The surface that this binder covers on FlgD, a bacterial basal-body rod modification protein, is a long helical stretch where leucines and other nonpolar side chains lie among glutamines, with a patch of strands and loops at one end. The binder is a 63-residue miniprotein that lays two helices, joined by a loop, along that stretch.

Target sequence: MSVSATHNLLGKDDFLKLFVKQMQYQNPLNPMDNTEFASQLAQFSSLEQLTNISTQMNDLLIFQNSLHNTLTASFIGRNVKYGGEHEGGGTVTGITFENNLTFLIIDGKTKIRLSDIKEIS

Starting binder sequence: SNLYIIEELEEMVYKNLEKAKKLAKEVKEKISGDPETQEKLKEIKELLKEIVEFQKEIVKLMQ

The two are predicted to dock like this:
Amino acid sequence: MSVSATHNLLGKDDFLKLFVKQMQYQNPLNPMDNTEFASQLAQFSSLEQLTNISTQMNDLLIFQNSLHNTLTASFIGRNVKYGGEHEGGGTVTGITFENNLTFLIIDGKTKIRLSDIKEIS
Amino acid sequence: SNLYIIEELEEMVYKNLEKAKKLAKEVKEKISGDPETQEKLKEIKELLKEIVEFQKEIVKLMQ
Repeated sequence: MSVSATHNLLGKDDFLKLFVKQMQYQNPLNPMDNTEFASQLAQFSSLEQLTNISTQMNDLLIFQNSLHNTLTASFIGRNVKYGGEHEGGGTVTGITFENNLTFLIIDGKTKIRLSDIKEIS
Repeated sequence: SNLYIIEELEEMVYKNLEKAKKLAKEVKEKISGDPETQEKLKEIKELLKEIVEFQKEIVKLMQ
């Protein structure tokens, strides 16, 4: 049980209490009070949506990192040919990750972008 | 090859995540119920739906 979940429940309960009091004193001839209340309700709805979105973004990032690690780990020990400025070939001995870019370490020394790989054998 | 396609899909996932993070930060800095905020929340949700589709394709290509 997290502090965030407890806080949300208490905030919701406090909001509902305020809502009930607004209903008790609501004047049909004064729509400005209803507009302010609707605005507060919409703010809570937006906050709840953002919280759910933030959790979803984190889960998708974690899953994406897992997919990438699975893919790149499958290259370890395999022979590759690569192009670009440093055309060549060799055996993948490692993987490094720099600035959201994946590099393969060839023969323990040459660092090559994943996208530069032409063949895997 | 599948590697080119997978890398392109991964780039699209990270690009959508960056866009979603930026929009989420804007919403967090100005929490409101106004239409501008609702449109940003909707856009974030669409970006996340696209990520799921890209990830499904990546998984398919890895098989």

Every structure and effect described here is computed, not measured. Each variant makes one or more swaps in the incumbent, the best design so far.

Does Q38H make this a better binder? No, it is predicted to be about the same, so the starting design remains the incumbent. Q38, in the binder's second helix, hydrogen-bonds to the target's S46, whereas histidine finds no lasting partner. The bond seems to be worth little, as is common where water can take its place.

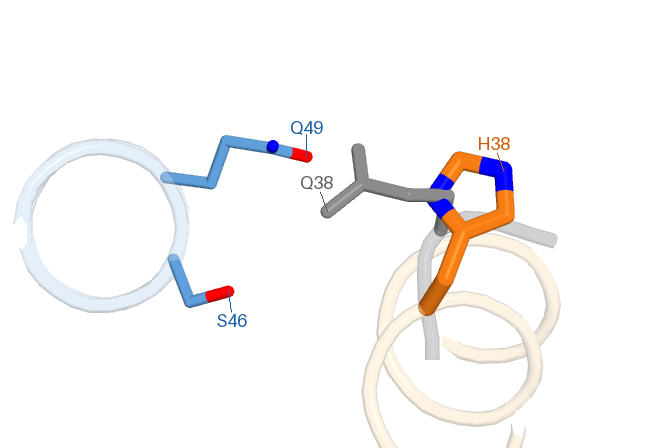
Q38H beside the target's S46 and Q49, with the old side chain in gray, the new one in orange and target residues in blue. Here and below, any dashes link polar atoms that lie close in one sampled model; a bond that most other predictions lack is treated as absent in the text.

Can V52K be regarded as beneficial for engaging the target? Yes, the prediction improves, and this variant becomes the incumbent. The valine, in the second helix, rests against the target's L60. Lysine keeps that contact and adds a hydrogen bond to the target's Q56, which the binder's L48 now touches too. Lysine probably suits the spot because its carbon chain can cover a leucine while its amine reaches a polar neighbour.

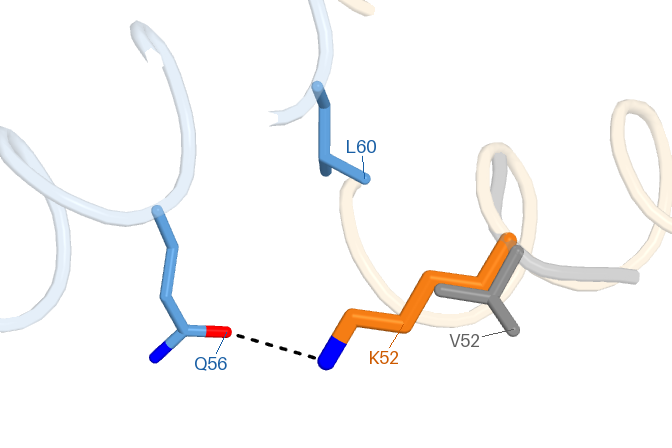
V52K with the target's Q56 and L60.

Does L17V+K28R give better affinity than the incumbent has? No, predicted affinity is about equal, and neither first-helix swap is kept. Valine holds on to the target's L61 but loses its M57, which the binder's K21 now touches, perhaps in compensation. Arginine at 28 lies against the target's L50 just as lysine does.

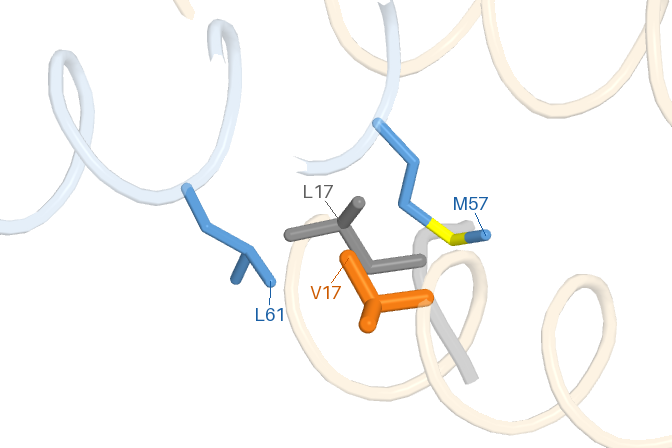
L17V with the target's M57 and L61.

Does E7L+K45R make this a better binder? Yes, it is predicted to, and both swaps are carried forward. In the first helix, leucine gives up glutamate's hydrogen bond to the backbone of the target's S115 but stays against that residue and L114. In the second, arginine preserves lysine's bond to the target's Q49 and contact with its I53. The binder's Y4 also gains a bond to the target backbone at I117. Burying leucine plausibly costs less than burying a charge, though neither swap can be credited alone.

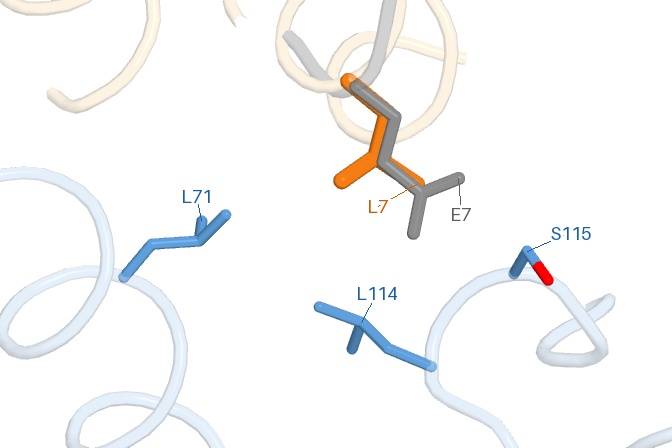
E7L with the target's L71, L114 and S115.

Can L17F+K52R be counted as beneficial for engagement? No, it is computed to be detrimental, and the incumbent stays. Phenylalanine keeps the target's L61 but trades its M57 for L60, while arginine still touches the target's L60 without bonding to Q56. Among other shifts, the binder's Y14 loses its hydrogen bond to the target's N65. The bulky ring may be nudging the helices out of place, but either swap could contribute.

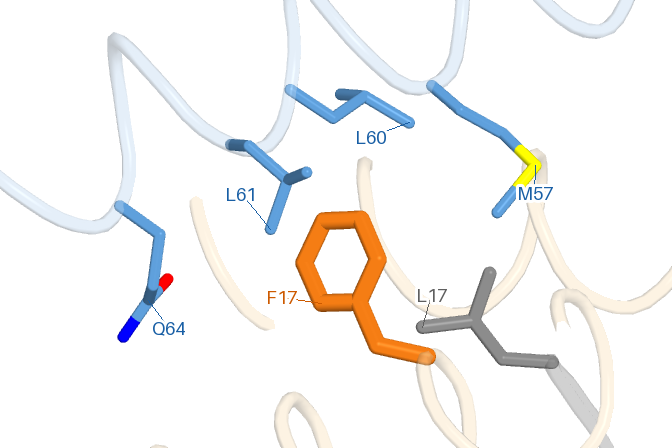
L17F among the target's M57, L60, L61 and Q64.

Does Y4M give the binder better affinity than the incumbent? No, modelled affinity is about equal, so tyrosine stays. Near the start of the first helix, methionine replaces the hydrogen bond to the target's I117 backbone with packing against its I117, K118 and I120. Contacts elsewhere come and go, and the exchange appears to balance out.

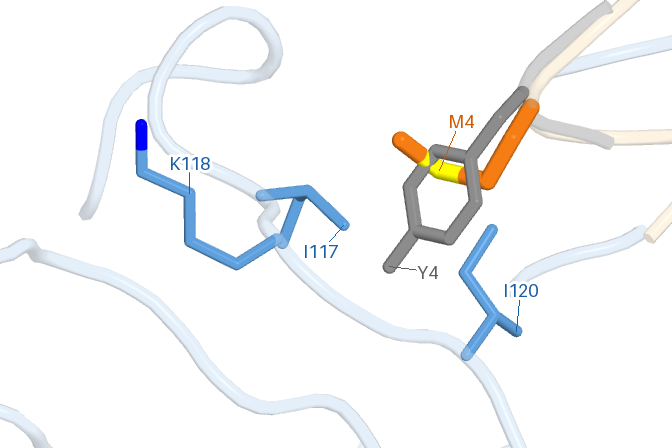
Y4M with the target's I117, K118 and I120, the old binder overlaid on the new pose.

Does L3V+I6A+E10D make for a better binder? Yes, by prediction it does, and all three first-helix swaps enter the incumbent. Valine keeps the target's F75 and meets its R78 in place of I117. Alanine still touches the target's L71, and aspartate retains glutamate's hydrogen bonds to the target's Q64 and H68. The binder's Y4 loses its backbone bond but gains the target's L114 and I120, and the binder's S1 also reaches I120. Shorter side chains may let this end of the helix settle more snugly, although their separate shares are unknown.

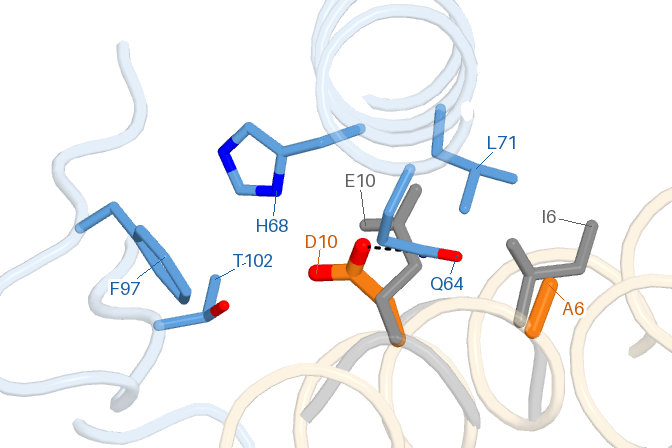
E10D and I6A with the target's Q64, H68, L71, F97 and T102, the old binder overlaid on the new pose.

Can K15R be regarded as helpful for engaging the target? No, it is inconsequential in the prediction and is not kept. Lysine and arginine alike only graze the target's N100 and L101 from the first helix. Exchanging one positive side chain for another at the rim seems to offer nothing new.

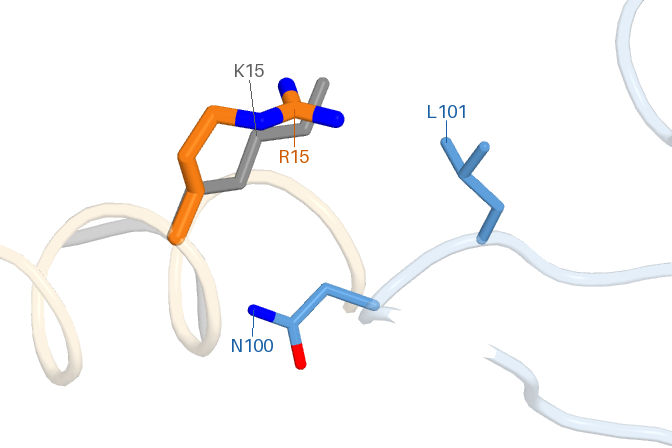
K15R near the target's N100 and L101.

Does K15M+I44L improve on the incumbent's affinity? No, expected affinity is about equal, and the incumbent stands. Methionine hardly reaches the target's N100, and leucine, in the second helix, meets the target's I53 as isoleucine does. The binder's A20 and A24 pick up the target's M57, a reminder that added contacts need not bring a gain.

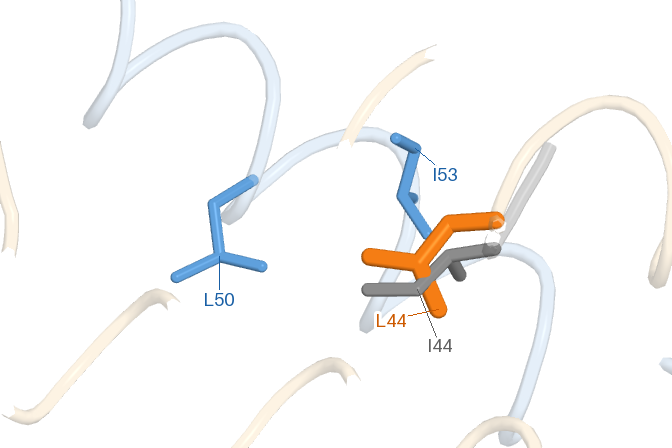
I44L with the target's L50 and I53.

Does T37R+R45W make this a better binder? No, it is predicted to be a far worse one and is dropped. In the incumbent's second helix, T37 skims the target's S46, while R45 bonds to the target's Q49 and lies along its I53. The variant cannot be placed reliably on the target, so there are no new contacts to read. A rigid tryptophan may be a poor substitute for flexible arginine, or the larger residue at 37 may crowd the interface.

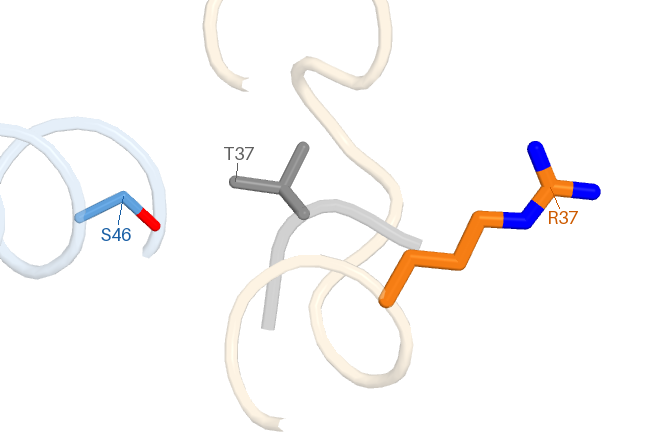
T37R near the target's S46, the variant overlaid on the earlier design's pose.

Can L17M+G33Y be considered beneficial for engagement? No, it is computed to be severely detrimental and is set aside. The incumbent's L17 contacts the target's L61, and its loop residue G33 lightly brushes the target's A42, Q43 and S46. No trustworthy arrangement emerges for the variant. Glycine permits turns that other residues resist, so tyrosine might distort the loop, but the methionine cannot be cleared of blame.

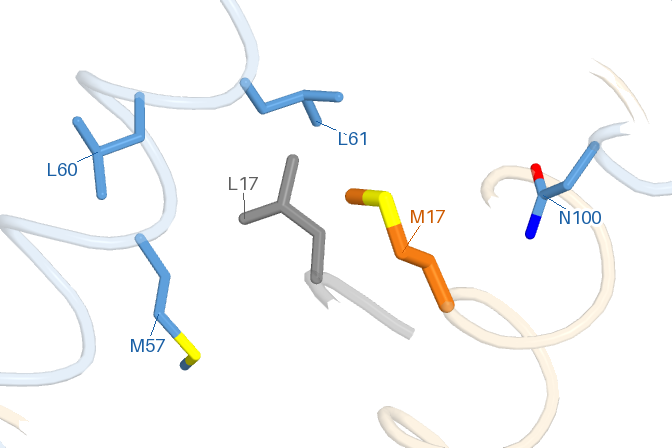
L17M with the target's M57, L60, L61 and N100, the variant overlaid on the earlier pose.

Does L17A+A24R+L41V give better affinity than the incumbent has? No, predicted affinity is far poorer, and nothing is kept. The binder's L17 covers the target's L61, its L41 sits among the target's S46, Q49 and L50, and its A24 lies just at the reach of the target's L50 and M57. The variant's placement is uncertain. Trimming a leucine on each helix while adding a large charged group near nonpolar residues could well undo the fit.

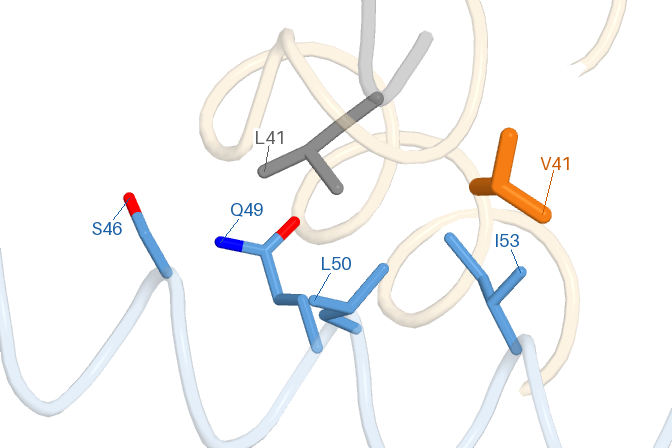
L41V with the target's S46, Q49, L50 and I53, the variant overlaid on the earlier pose.

Does Y4F+K28I make the binder better? No, it is modelled as worse, so the incumbent remains. Phenylalanine touches the target's L114, I117 and I120 as tyrosine does, and isoleucine takes over lysine's contact with the target's L50. The swapped residues' own contacts therefore do not explain the decline. One possible clue is that the binder's S1 and V3 lose the target's I120 and R78, respectively.

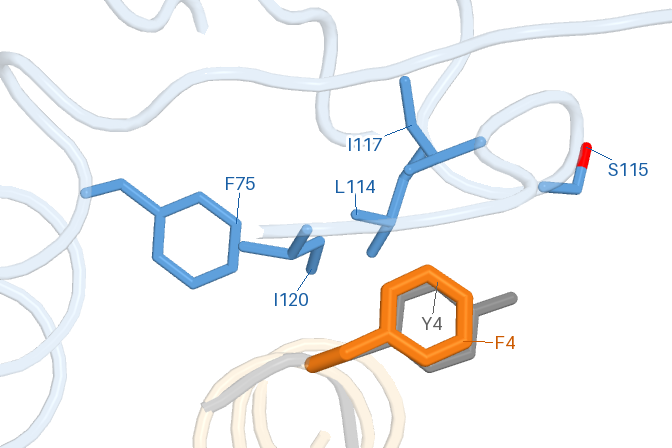
Y4F with the target's F75, L114, S115, I117 and I120.

Can D10S+V13Q+I44Y be regarded as beneficial for engaging the target? No, the predicted harm is large, and the variant is discarded. In the incumbent, D10 bonds to the target's Q64 and H68, V13 leans on that same Q64, and I44 meets the target's I53. Without a dependable model of the new complex, the lost carboxylate, the polar group at 13 and the bulk at 44 all remain possible causes.

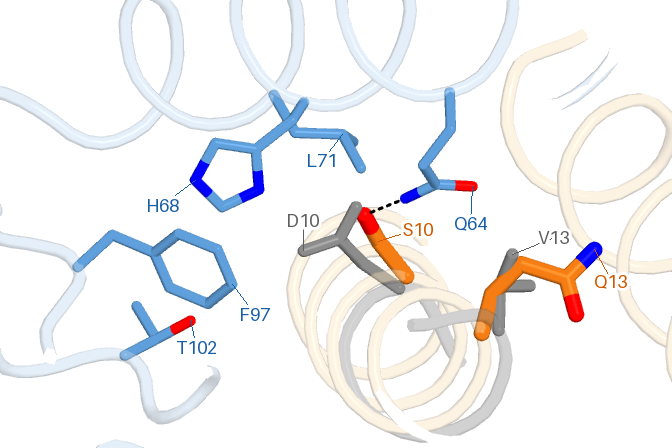
D10S and V13Q with the target's Q64, H68, L71, F97 and T102.

Does A24G+V27I+Q55R raise affinity above the incumbent's? No, computed affinity is far poorer, and the swaps are dropped. The binder's Q55, in the second helix, hydrogen-bonds to the target's Q64 and L60 backbone while nestling against its F63 and L67. In the first helix, V27 contacts the target's L50, and A24 lies close by. The variant has no convincing placement. Arginine may not fit glutamine's niche, and glycine tends to weaken helices, but the effects cannot be separated.

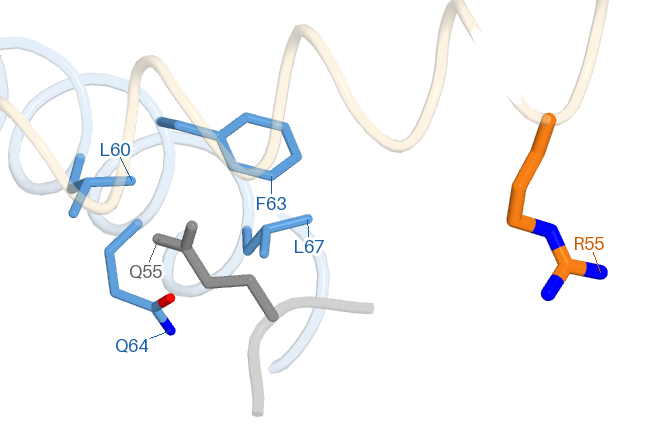
Q55R with the target's L60, F63, Q64 and L67, the variant overlaid on the earlier pose.

Does K52R alone make this a better binder? No, the prediction is about the same, and lysine stays. Arginine reproduces both the bond to the target's Q56 and the contact with its L60. This suggests that phenylalanine is the likelier problem in L17F+K52R, although that pair is built on an earlier incumbent.

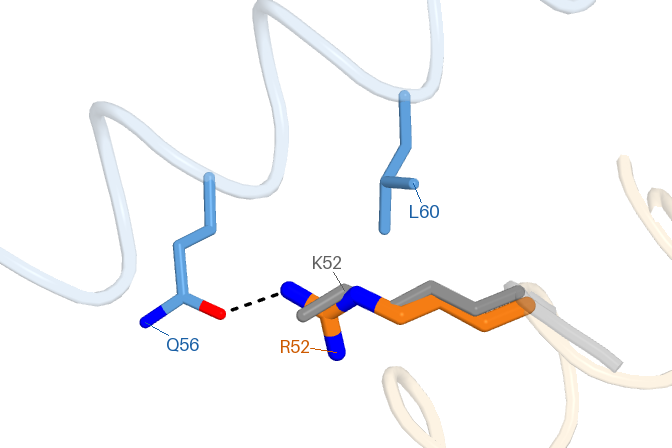
K52R with the target's Q56 and L60.

Can L7Y+K21D be called beneficial for engagement? No, it is predicted to be detrimental and is not kept. The binder's L7 fits among the target's L71, F75 and L114. Tyrosine retains only L114, adding a hydrogen bond to its backbone. Farther along the first helix, aspartate presses against the target's M57, which lysine scarcely reaches. Lost nonpolar packing and a charge beside methionine could each outweigh the new bond.

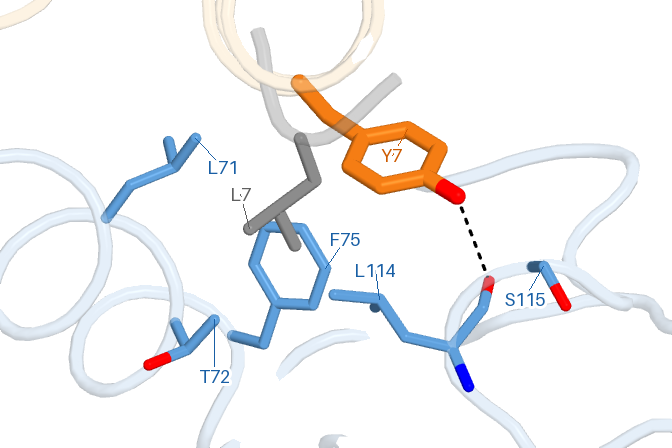
L7Y with the target's L71, T72, F75, L114 and S115.

Does V13A+A20N give better affinity than the incumbent has? No, expected affinity is far poorer, and the incumbent is unchanged. In the binder's first helix, V13 rests on the target's Q64, and A20 sits at the fringe of the target's M57. The variant's position on the target is too uncertain to interpret. Alanine may leave a gap at 13, while asparagine may bring a polar group into a tight, nonpolar space.

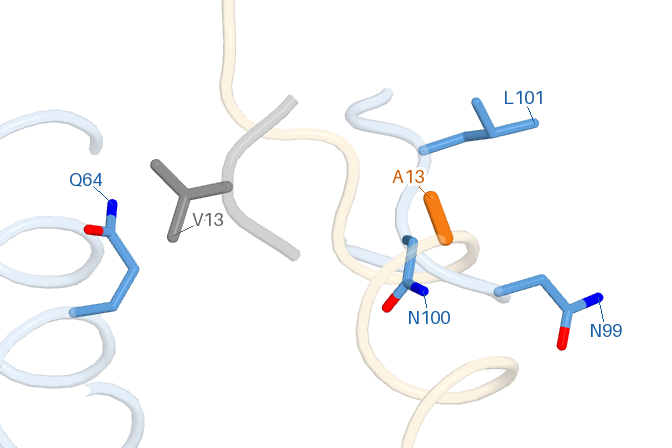
V13A with the target's Q64, N99, N100 and L101, the variant overlaid on the earlier pose.

The best design overall is thus the incumbent carrying L3V+I6A+E7L+E10D+K45R+V52K. It is predicted to be far better than the starting design, and its interface is modelled with confidence.

Final binder sequence: SNVYIALELDEMVYKNLEKAKKLAKEVKEKISGDPETQEKLKEIRELLKEIKEFQKEIVKLMQ

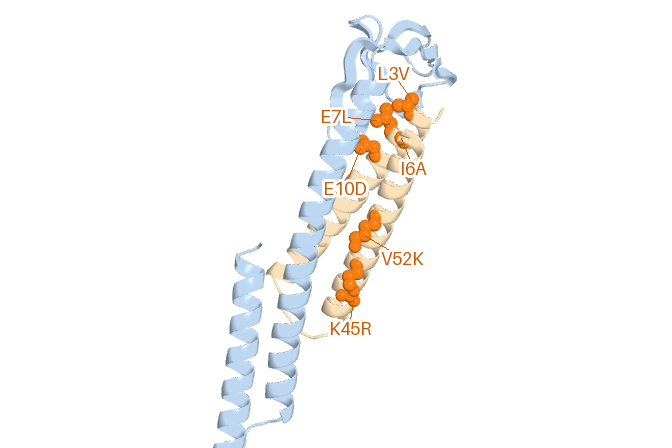
The whole final complex, with the target in pale blue, the binder in pale orange and side chains that differ from the start as orange spheres.

What the predictions favor against FlgD is a continuous nonpolar face along the target's helical stretch. Binder residues L17, V27, I31, L41, I44, L48, I51, I58, V59 and M62 supply it, following the target from around L47 to L71. At the start of the first helix, the favored combination is small side chains at 3 and 6, with leucine at 7 facing the target's L71, F75 and L114. Tyrosine and methionine serve about equally at 4.

Polar side chains belong where they have partners. The binder's D10 and Q55 converge on the target's Q64, its Y14 bonds to the target's N65, and its E11 forms a salt bridge with the target's R113, though none is tested alone. Long, positive side chains suit binder positions 45 and 52, each covering a nonpolar target residue while reaching a glutamine. Binder positions 15 and 38 tolerate the swaps tried.

The predictions disfavor variants that put aromatic rings at binder positions 7, 17, 33, 44 or 45, place larger polar groups at 20 or 24, or replace V13, L41 or Q55, and they also disfavor Y4F+K28I. These warnings all come from combined swaps, so they mark risks without fixing the blame on any one residue.